# Side-chain swaps in an antibody Fv against a Dyadobacter DUF86 protein

The target is a DUF86 domain-containing protein from Dyadobacter: MKNNLGDPERLAHILEAIENIEMFLQNMDFAEFEISKLHLSATERQLEIIGEATASISSDTKLKFPEIEWQPIKRFRNIIAHEYFGVSTQILWGVVRKELPTLKLQIQNAIDHLNR

The starting Fv, numbered sequentially along each chain (H: heavy, L: light; target residues take no prefix): VH: QVQLPESGPRLVKPSETLSLTCSVSGESKTDAIYIYTWIRQHPGKGLEWIGNIDQYEFTNYSPSLKTRLTISIDTSKNQFYLRLNSATAADTAVYYCARFWFTYDDDTGTLIPTDVWGQGTTVTVSS VL: DIVMTQSPLSLPVTPGEPASISCRSSQSLVDSYGDSLLDWYLQKPGQSPQLLIYLASNRASGVPDRFSGSGSGTYFTLKISRVEAEDVGVYYCMQALQASLTFGQGTKVEIK

Computed backbone of the complex, before any changes:
Amino acid sequence: MKNNLGDPERLAHILEAIENIEMFLQNMDFAEFEISKLHLSATERQLEIIGEATASISSDTKLKFPEIEWQPIKRFRNIIAHEYFGVSTQILWGVVRKELPTLKLQIQNAIDHLNR
Amino acid sequence: QVQLPESGPRLVKPSETLSLTCSVSGESKTDAIYIYTWIRQHPGKGLEWIGNIDQYEFTNYSPSLKTRLTISIDTSKNQFYLRLNSATAADTAVYYCARFWFTYDDDTGTLIPTDVWGQGTTVTVSS
Amino acid sequence: DIVMTQSPLSLPVTPGEPASISCRSSQSLVDSYGDSLLDWYLQKPGQSPQLLIYLASNRASGVPDRFSGSGSGTYFTLKISRVEAEDVGVYYCMQALQASLTFGQGTKVEIK
């Protein structure tokens, strides 16, 4: 039985990684992001952390929060493995701008629930 | 199981807009990032990439068509669209929609690209 | 745009014989991860194109092992060790390094 005692810490790591991405990309548009190796690498690293932490969360906790799309989040760690079709930076930007805001709220709610 | 039928008028008059719809069926949305693509093939000629769009509505267009071209997507309908303004006879072709996808194999740690193509639809631009 | 040049453009074959098609790109197709982003497609008569080879040398699912790809950088080869009647059609190389994808002109393989 995989114990779930570490799941609150894993959720906190996900939240911290999302907040880091928000800080890195503050007041940045796609044109600036696309050409910045620094911001590309920093964002990639945080998405990897999110994916790895998600993979470590217990099934019991995942069942408690079915609104969270656990399987797609786990794959963030591999989202940019190739430069196929010249679209890897666009996909990375899309995940960050269109997916992470909702995930952040869902993770915050999960943390709050578990601390009760 | 995933199918991408193309639909739209098969005859277009010069100067009018060529409009096509690709309907995607059988697709799971829960863990995928897809690249939705238009490709055409002129009579007796090879394949020509037109452009693509993703679920975040980012587009890339062929430089030769860019000024006349709009690709859009409606994820609630599982459809994506081609509009090519100011059609000429040079736009006569078979038009394909395609979906490009990457499958991650957890056992081998590799990405495996796959493609799914529609059957193609012939559009003739003529008076 | 990256220009893709195939040779030959027409390839009549006798069943059981080998076939070879070359593809040259106007610039390197190697990405920052060291992979060559070159794919091969087959369009059989009356059909949509189907993927045969990806990343220069990997066979797509369901592709017979008589098909092989090789090469890197700017020069690539598709080989069929023994051509069968079902292998007729037009073969295309395609570069996938840039968003503005480009195809070779196609090589028509037919039984003579």

All structures and binding effects here come from computation, not from experiment.

Variant 1. Four swaps enter together: H:Y56N and H:N60D in CDR-H2, H:F100P in CDR-H3, and L:A96L in CDR-L3. H:Y56 lies against G94, V95 and K98 and hydrogen-bonds to E99, while H:N60 bonds to Q90. H:F100 rests on F85, and L:A96 touches Y84 and pairs backbones with F85. The variant ranks far worse than the starting design. The model finds no reliable placement for it, so the new contacts are unknown. Losing aromatic surface and crowding a small residue's site could both contribute.

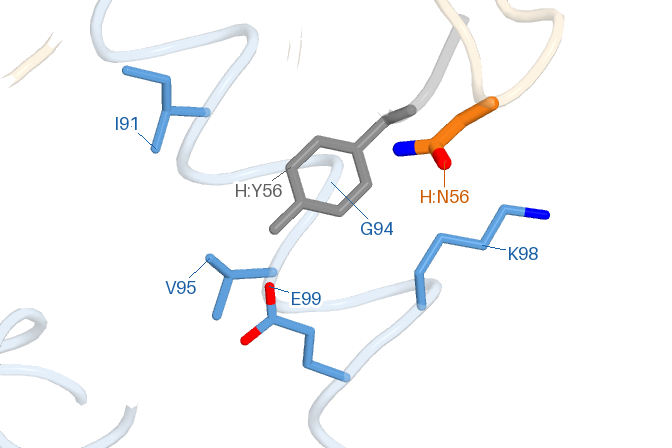
H:Y56N beside G94, V95, K98 and E99, with the old side chain gray, the new one orange and target residues blue. Each close-up shows one of several predicted models, with close polar atoms joined by dashes; the text goes by what most predictions agree on, which may be fewer bonds.

Variant 2. L:L55I changes the branching of a CDR-L2 side chain that leans on Y84. Computed binding holds steady, and the starting design stays. Isoleucine also meets Y84, suggesting that either hydrophobic shape serves.

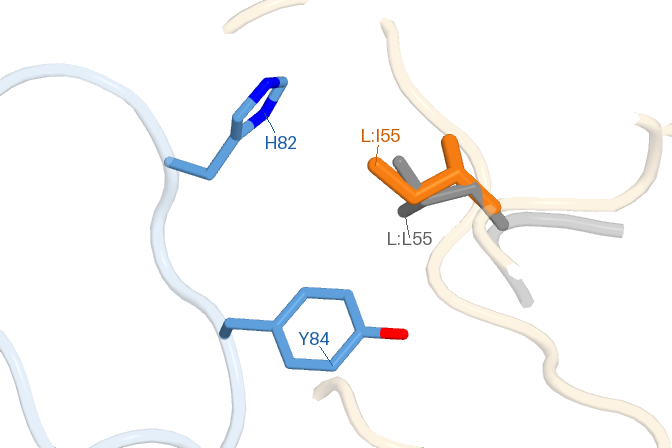
L:L55I near H82 and Y84.

Variant 3. H:N60L replaces the amide that hydrogen-bonds to Q90 with a nonpolar group of similar size. The swap is expected to hurt. Leucine contacts F30 and Q90, H:N52 picks up a bond to Q90, and H:F58 trades Q90 for G94 and K98. The added packing apparently cannot make up for the original polar pairing.

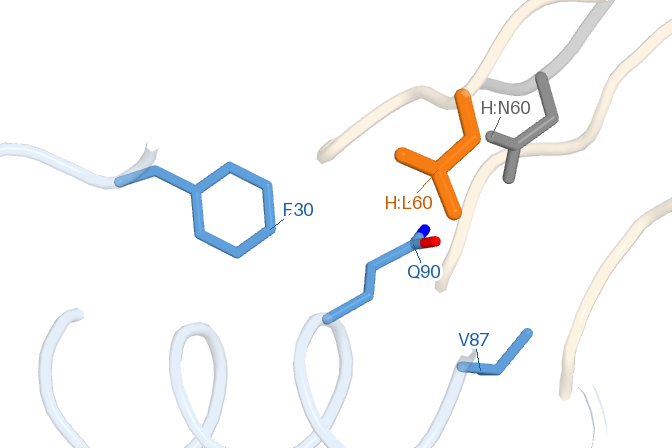
H:N60L with F30, V87 and Q90.

Variant 4. H:N60R, at the Q90 contact, comes with L:D31N and L:S32L in CDR-L1 and L:L55K in CDR-L2. L:D31 sits near the like charge of E83, L:S32 hydrogen-bonds to E83, and L:L55 touches Y84. By the model, this variant is far less likely to bind. H:R60 finds no lasting partner, L:N31 grazes E83, L:L32 lies against K37 and E83, and L:K55 stays on Y84. The lost hydrogen bonds may outweigh any relief of charge repulsion.

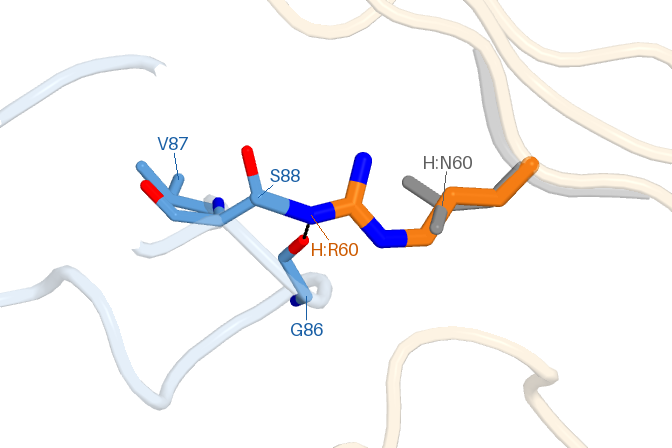
H:N60R near G86, V87 and S88, with the old binder overlaid on the new pose.

Variant 5. H:D31I removes the CDR-H1 carboxylate that forms a salt bridge with R75. The ranking is essentially unchanged, and the swap is not kept. Isoleucine makes no stable contact, while H:D54 gains a hydrogen bond to Q90. Either the salt bridge adds little or the new bond offsets its loss.

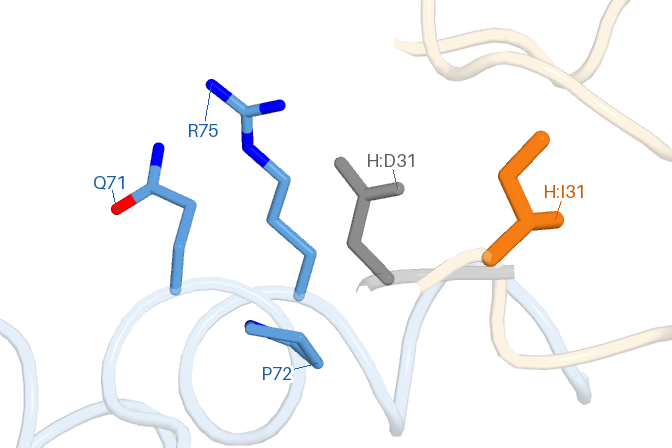
H:D31I near Q71, P72 and R75.

Variant 6. L:D39S shortens a CDR-L1 residue that touches and hydrogen-bonds to Y84. Computed binding stays level, so the starting design remains. Serine only brushes the ring, which suggests that this bond is dispensable.

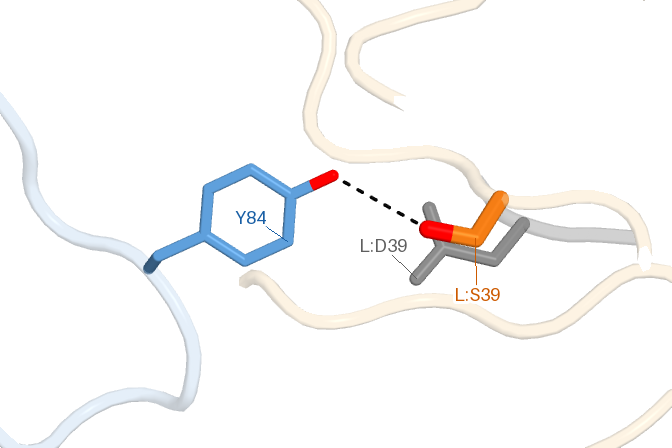
L:D39S beside Y84.

Variant 7. L:Y33F and L:L37K in CDR-L1 join L:L101F in CDR-L3. L:Y33 bonds to the I80 backbone and covers A81, H82 and E83; L:L37 touches E83 and Y84; L:L101 touches F85. The combination ranks worse. The pose shifts, moving L:F33 to L40, S41 and E44 and L:F101 to G86, while L:K37 scarcely reaches E83 and S88. A looser hold on the loop carrying Y84 and F85 is a plausible cause.

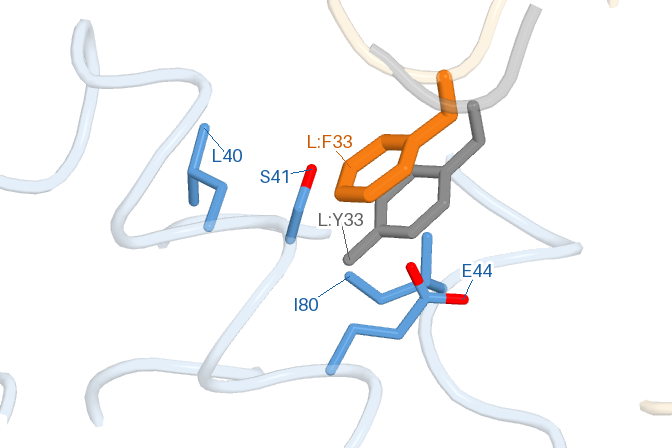
L:Y33F with L40, S41, E44 and I80, with the old binder overlaid on the new pose.

Variant 8. H:D31S and H:I33L in CDR-H1 accompany H:Y104I in CDR-H3. The original residues contact R75, the I79 and I91 pair, and N78, respectively. Computed binding goes down. H:S31 skims P72 and R75, H:L33 keeps only I91, and H:I104 touches R75 and N78. The bond from H:N60 to Q90 also disappears. Since the salt bridge was expendable in variant 5, this loss and the lost I79 packing are likelier culprits.

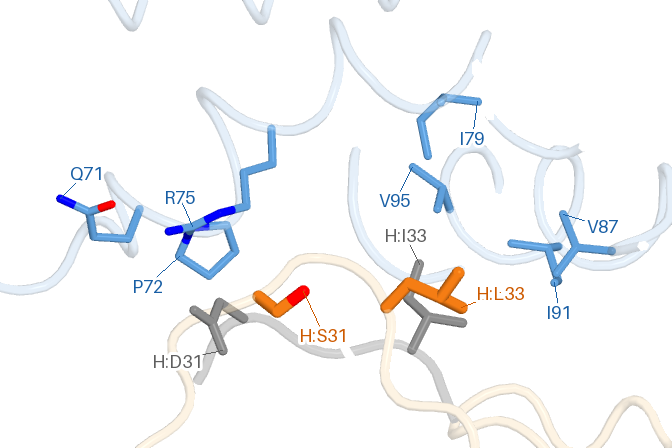
H:I33L and H:D31S with P72, R75, I79 and I91.

Variant 9. H:T30S takes a methyl group from a CDR-H1 residue that just reaches P72. The variant ranks about the same and is set aside. Serine keeps the same faint contact, so the methyl seems unimportant.

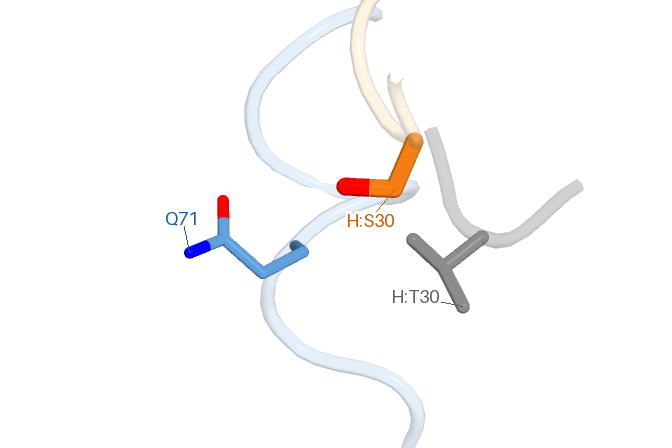
H:T30S near Q71.

Variant 10. L:L37Y puts an aromatic ring where leucine touches E83 and Y84. The variant ranks better and becomes the best design so far. Tyrosine keeps both partners. Nearby, L:M94 gains contact with F85 and L:L97 pairs backbones with G86, although L:S32 loses a bond to E83. The benefit may come from how the whole loop settles, more than from the ring itself.

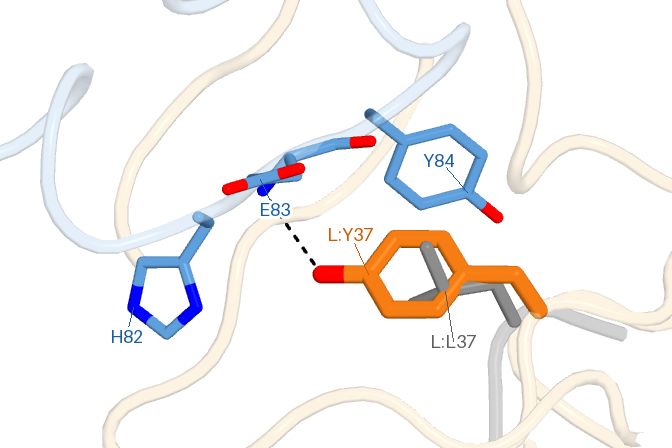
L:L37Y with H82, E83 and Y84.

Variant 11. The swaps are H:F58Y in CDR-H2, H:F102Y in CDR-H3, L:Y37F and L:D39G. H:F58 lies against F30, Q90 and W93, H:F102 against Y84 and F85, and L:Y37 against E83 and Y84; L:D39 bonds to Y84. Computed binding falls sharply below the best design so far. H:Y58 leaves F30, and H:Y102 trades F85 for E83 while bonding to the Y84 backbone. L:F37 keeps its partners, and L:G39 bonds to Y84 through its backbone. CDR-L3 loses its backbone pairing with F85 and G86, which the new polar contacts may fail to replace.

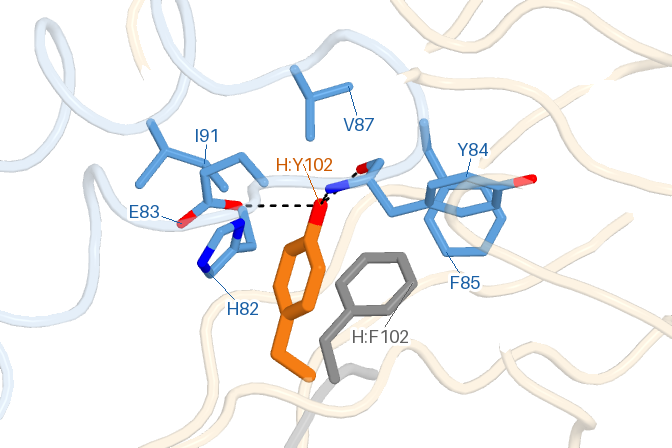
H:F102Y among E83, Y84 and F85.

Variant 12. H:T30S returns, with H:T59P in CDR-H2 and H:F102L and H:D107E in CDR-H3. Only H:F102, resting on Y84 and F85, has a steady hold on the target. The model rates this variant more likely to bind, and all four swaps carry forward. H:L102 retains both aromatic partners, the H:S30 backbone bonds to R75, and the H:F58 backbone bonds to Q90. H:P59 and H:E107 stay out of contact. Proline might stiffen its loop, but no swap can be credited separately, and H:T30S alone was neutral earlier.

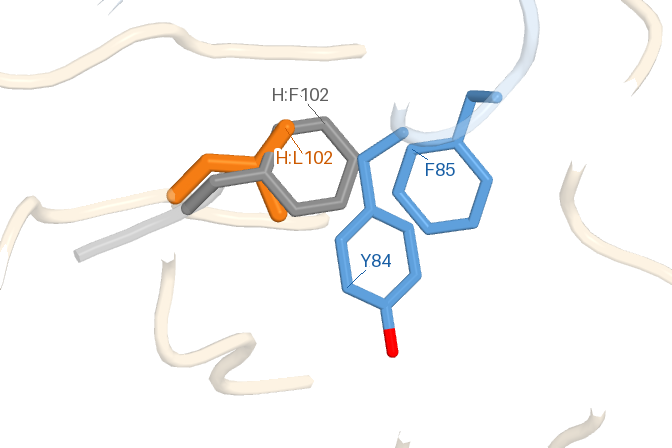
H:F102L against Y84 and F85.

Variant 13. H:W101E and H:D106E change CDR-H3 residues with no lasting target contact, while L:Y33R replaces a ring that now touches only A81. Computed binding goes up, making this the best design so far. H:E106 reaches K74, H:E101 remains out of contact, and L:R33 grazes A81 and H82. Packing also spreads, with H:I33 meeting F76, H:L102 meeting I79 and H:Y104 meeting H82. The longer acid may suit the positive lysine, though no salt bridge appears and its share of the gain is unknown.

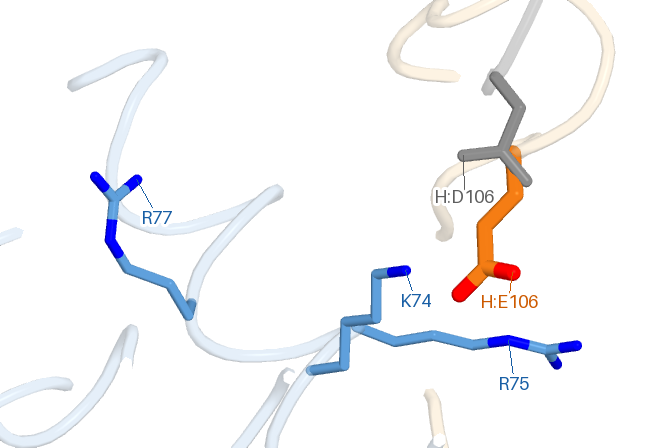
H:D106E near K74, R75 and R77.

Variant 14. H:I33T places a smaller, polar side chain where isoleucine contacts F76, I79 and I91. The variant ranks worse and is dropped. Threonine keeps only I91, and H:L102 and H:L111 also lose I79. Isoleucine probably organizes this hydrophobic cluster; leucine in variant 8 likewise failed to hold I79.

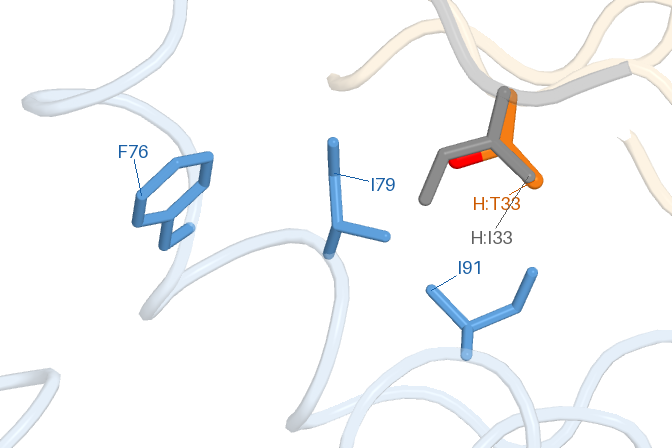
H:I33T with F76, I79 and I91.

Variant 15. H:D31F, H:N60I and L:L37's replacement, now swapped as L:Y37D, are combined with L:Q98N in CDR-L3. H:D31 touches P72 and pairs with R75, H:N60 bonds to Q90, L:Y37 covers E83 and Y84, and L:Q98 brushes F85 and G86. The set is expected to hurt greatly. H:F31 rests on R75, H:I60 contacts F30 and Q90, L:D37 keeps only Y84, and L:N98 remains peripheral. The bonds from H:D54 to Q90 and L:L97 to G86 vanish. Likely costs include poorer hydrogen bonding to Q90 and an added negative charge near E83.

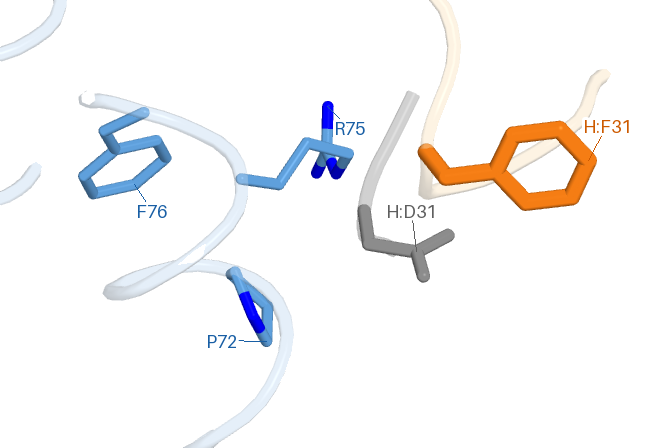
H:D31F beside P72, R75 and F76.

Variant 16. L:Y37L restores leucine where tyrosine contacts E83 and Y84. Computed binding shows no clear change, and tyrosine stays. Leucine touches only E83, but L:S32 regains its bond to E83 and L:R33 settles on A81. The advantage seen in variant 10 therefore seems to depend on the surrounding sequence.

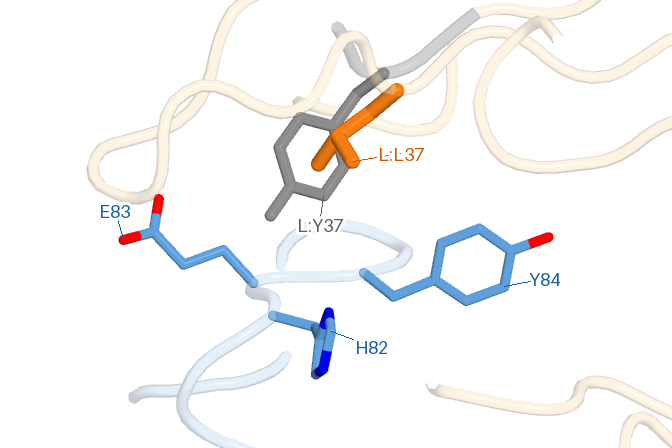
L:Y37L near H82, E83 and Y84.

The best design overall is variant 13, which ranks far better than the start and has a confidently predicted interface. It carries H:T30S, H:T59P, H:W101E, H:F102L, H:D106E, H:D107E, L:Y33R and L:L37Y.

Its sequence is: VH: QVQLPESGPRLVKPSETLSLTCSVSGESKSDAIYIYTWIRQHPGKGLEWIGNIDQYEFPNYSPSLKTRLTISIDTSKNQFYLRLNSATAADTAVYYCARFELTYDEETGTLIPTDVWGQGTTVTVSS VL: DIVMTQSPLSLPVTPGEPASISCRSSQSLVDSRGDSYLDWYLQKPGQSPQLLIYLASNRASGVPDRFSGSGSGTYFTLKISRVEAEDVGVYYCMQALQASLTFGQGTKVEIK

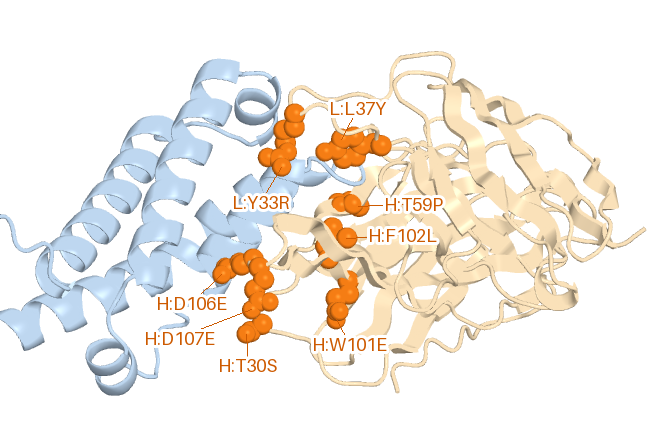
The final complex, with the target pale blue, the binder pale orange and side chains that differ from the start as orange spheres.

Against this target, the predictions favor a binder that surrounds the Y84 and F85 loop with hydrophobic side chains at H:100, H:102, H:111, H:113, L:55 and L:101, while CDR-L3 pairs backbones with F85 and G86. Leucine or isoleucine suits L:55, and tyrosine or leucine suits L:37 in the final sequence. On the helices, isoleucine is favored at H:33 for F76, I79 and I91, and asparagine at H:60 for Q90. The best design also keeps H:Y56 along G94 to E99 and H:F58 on F30, and places H:E106 by K74, though none was tested alone. H:30, H:31 and L:39 each tolerate the single swap tried.

The clearest things to avoid are a small polar residue at H:33 and a nonpolar one at H:60. Charges at L:37 and swaps that disturb the CDR-L3 backbone pairing also look unfavorable, but that evidence comes only from combined swaps.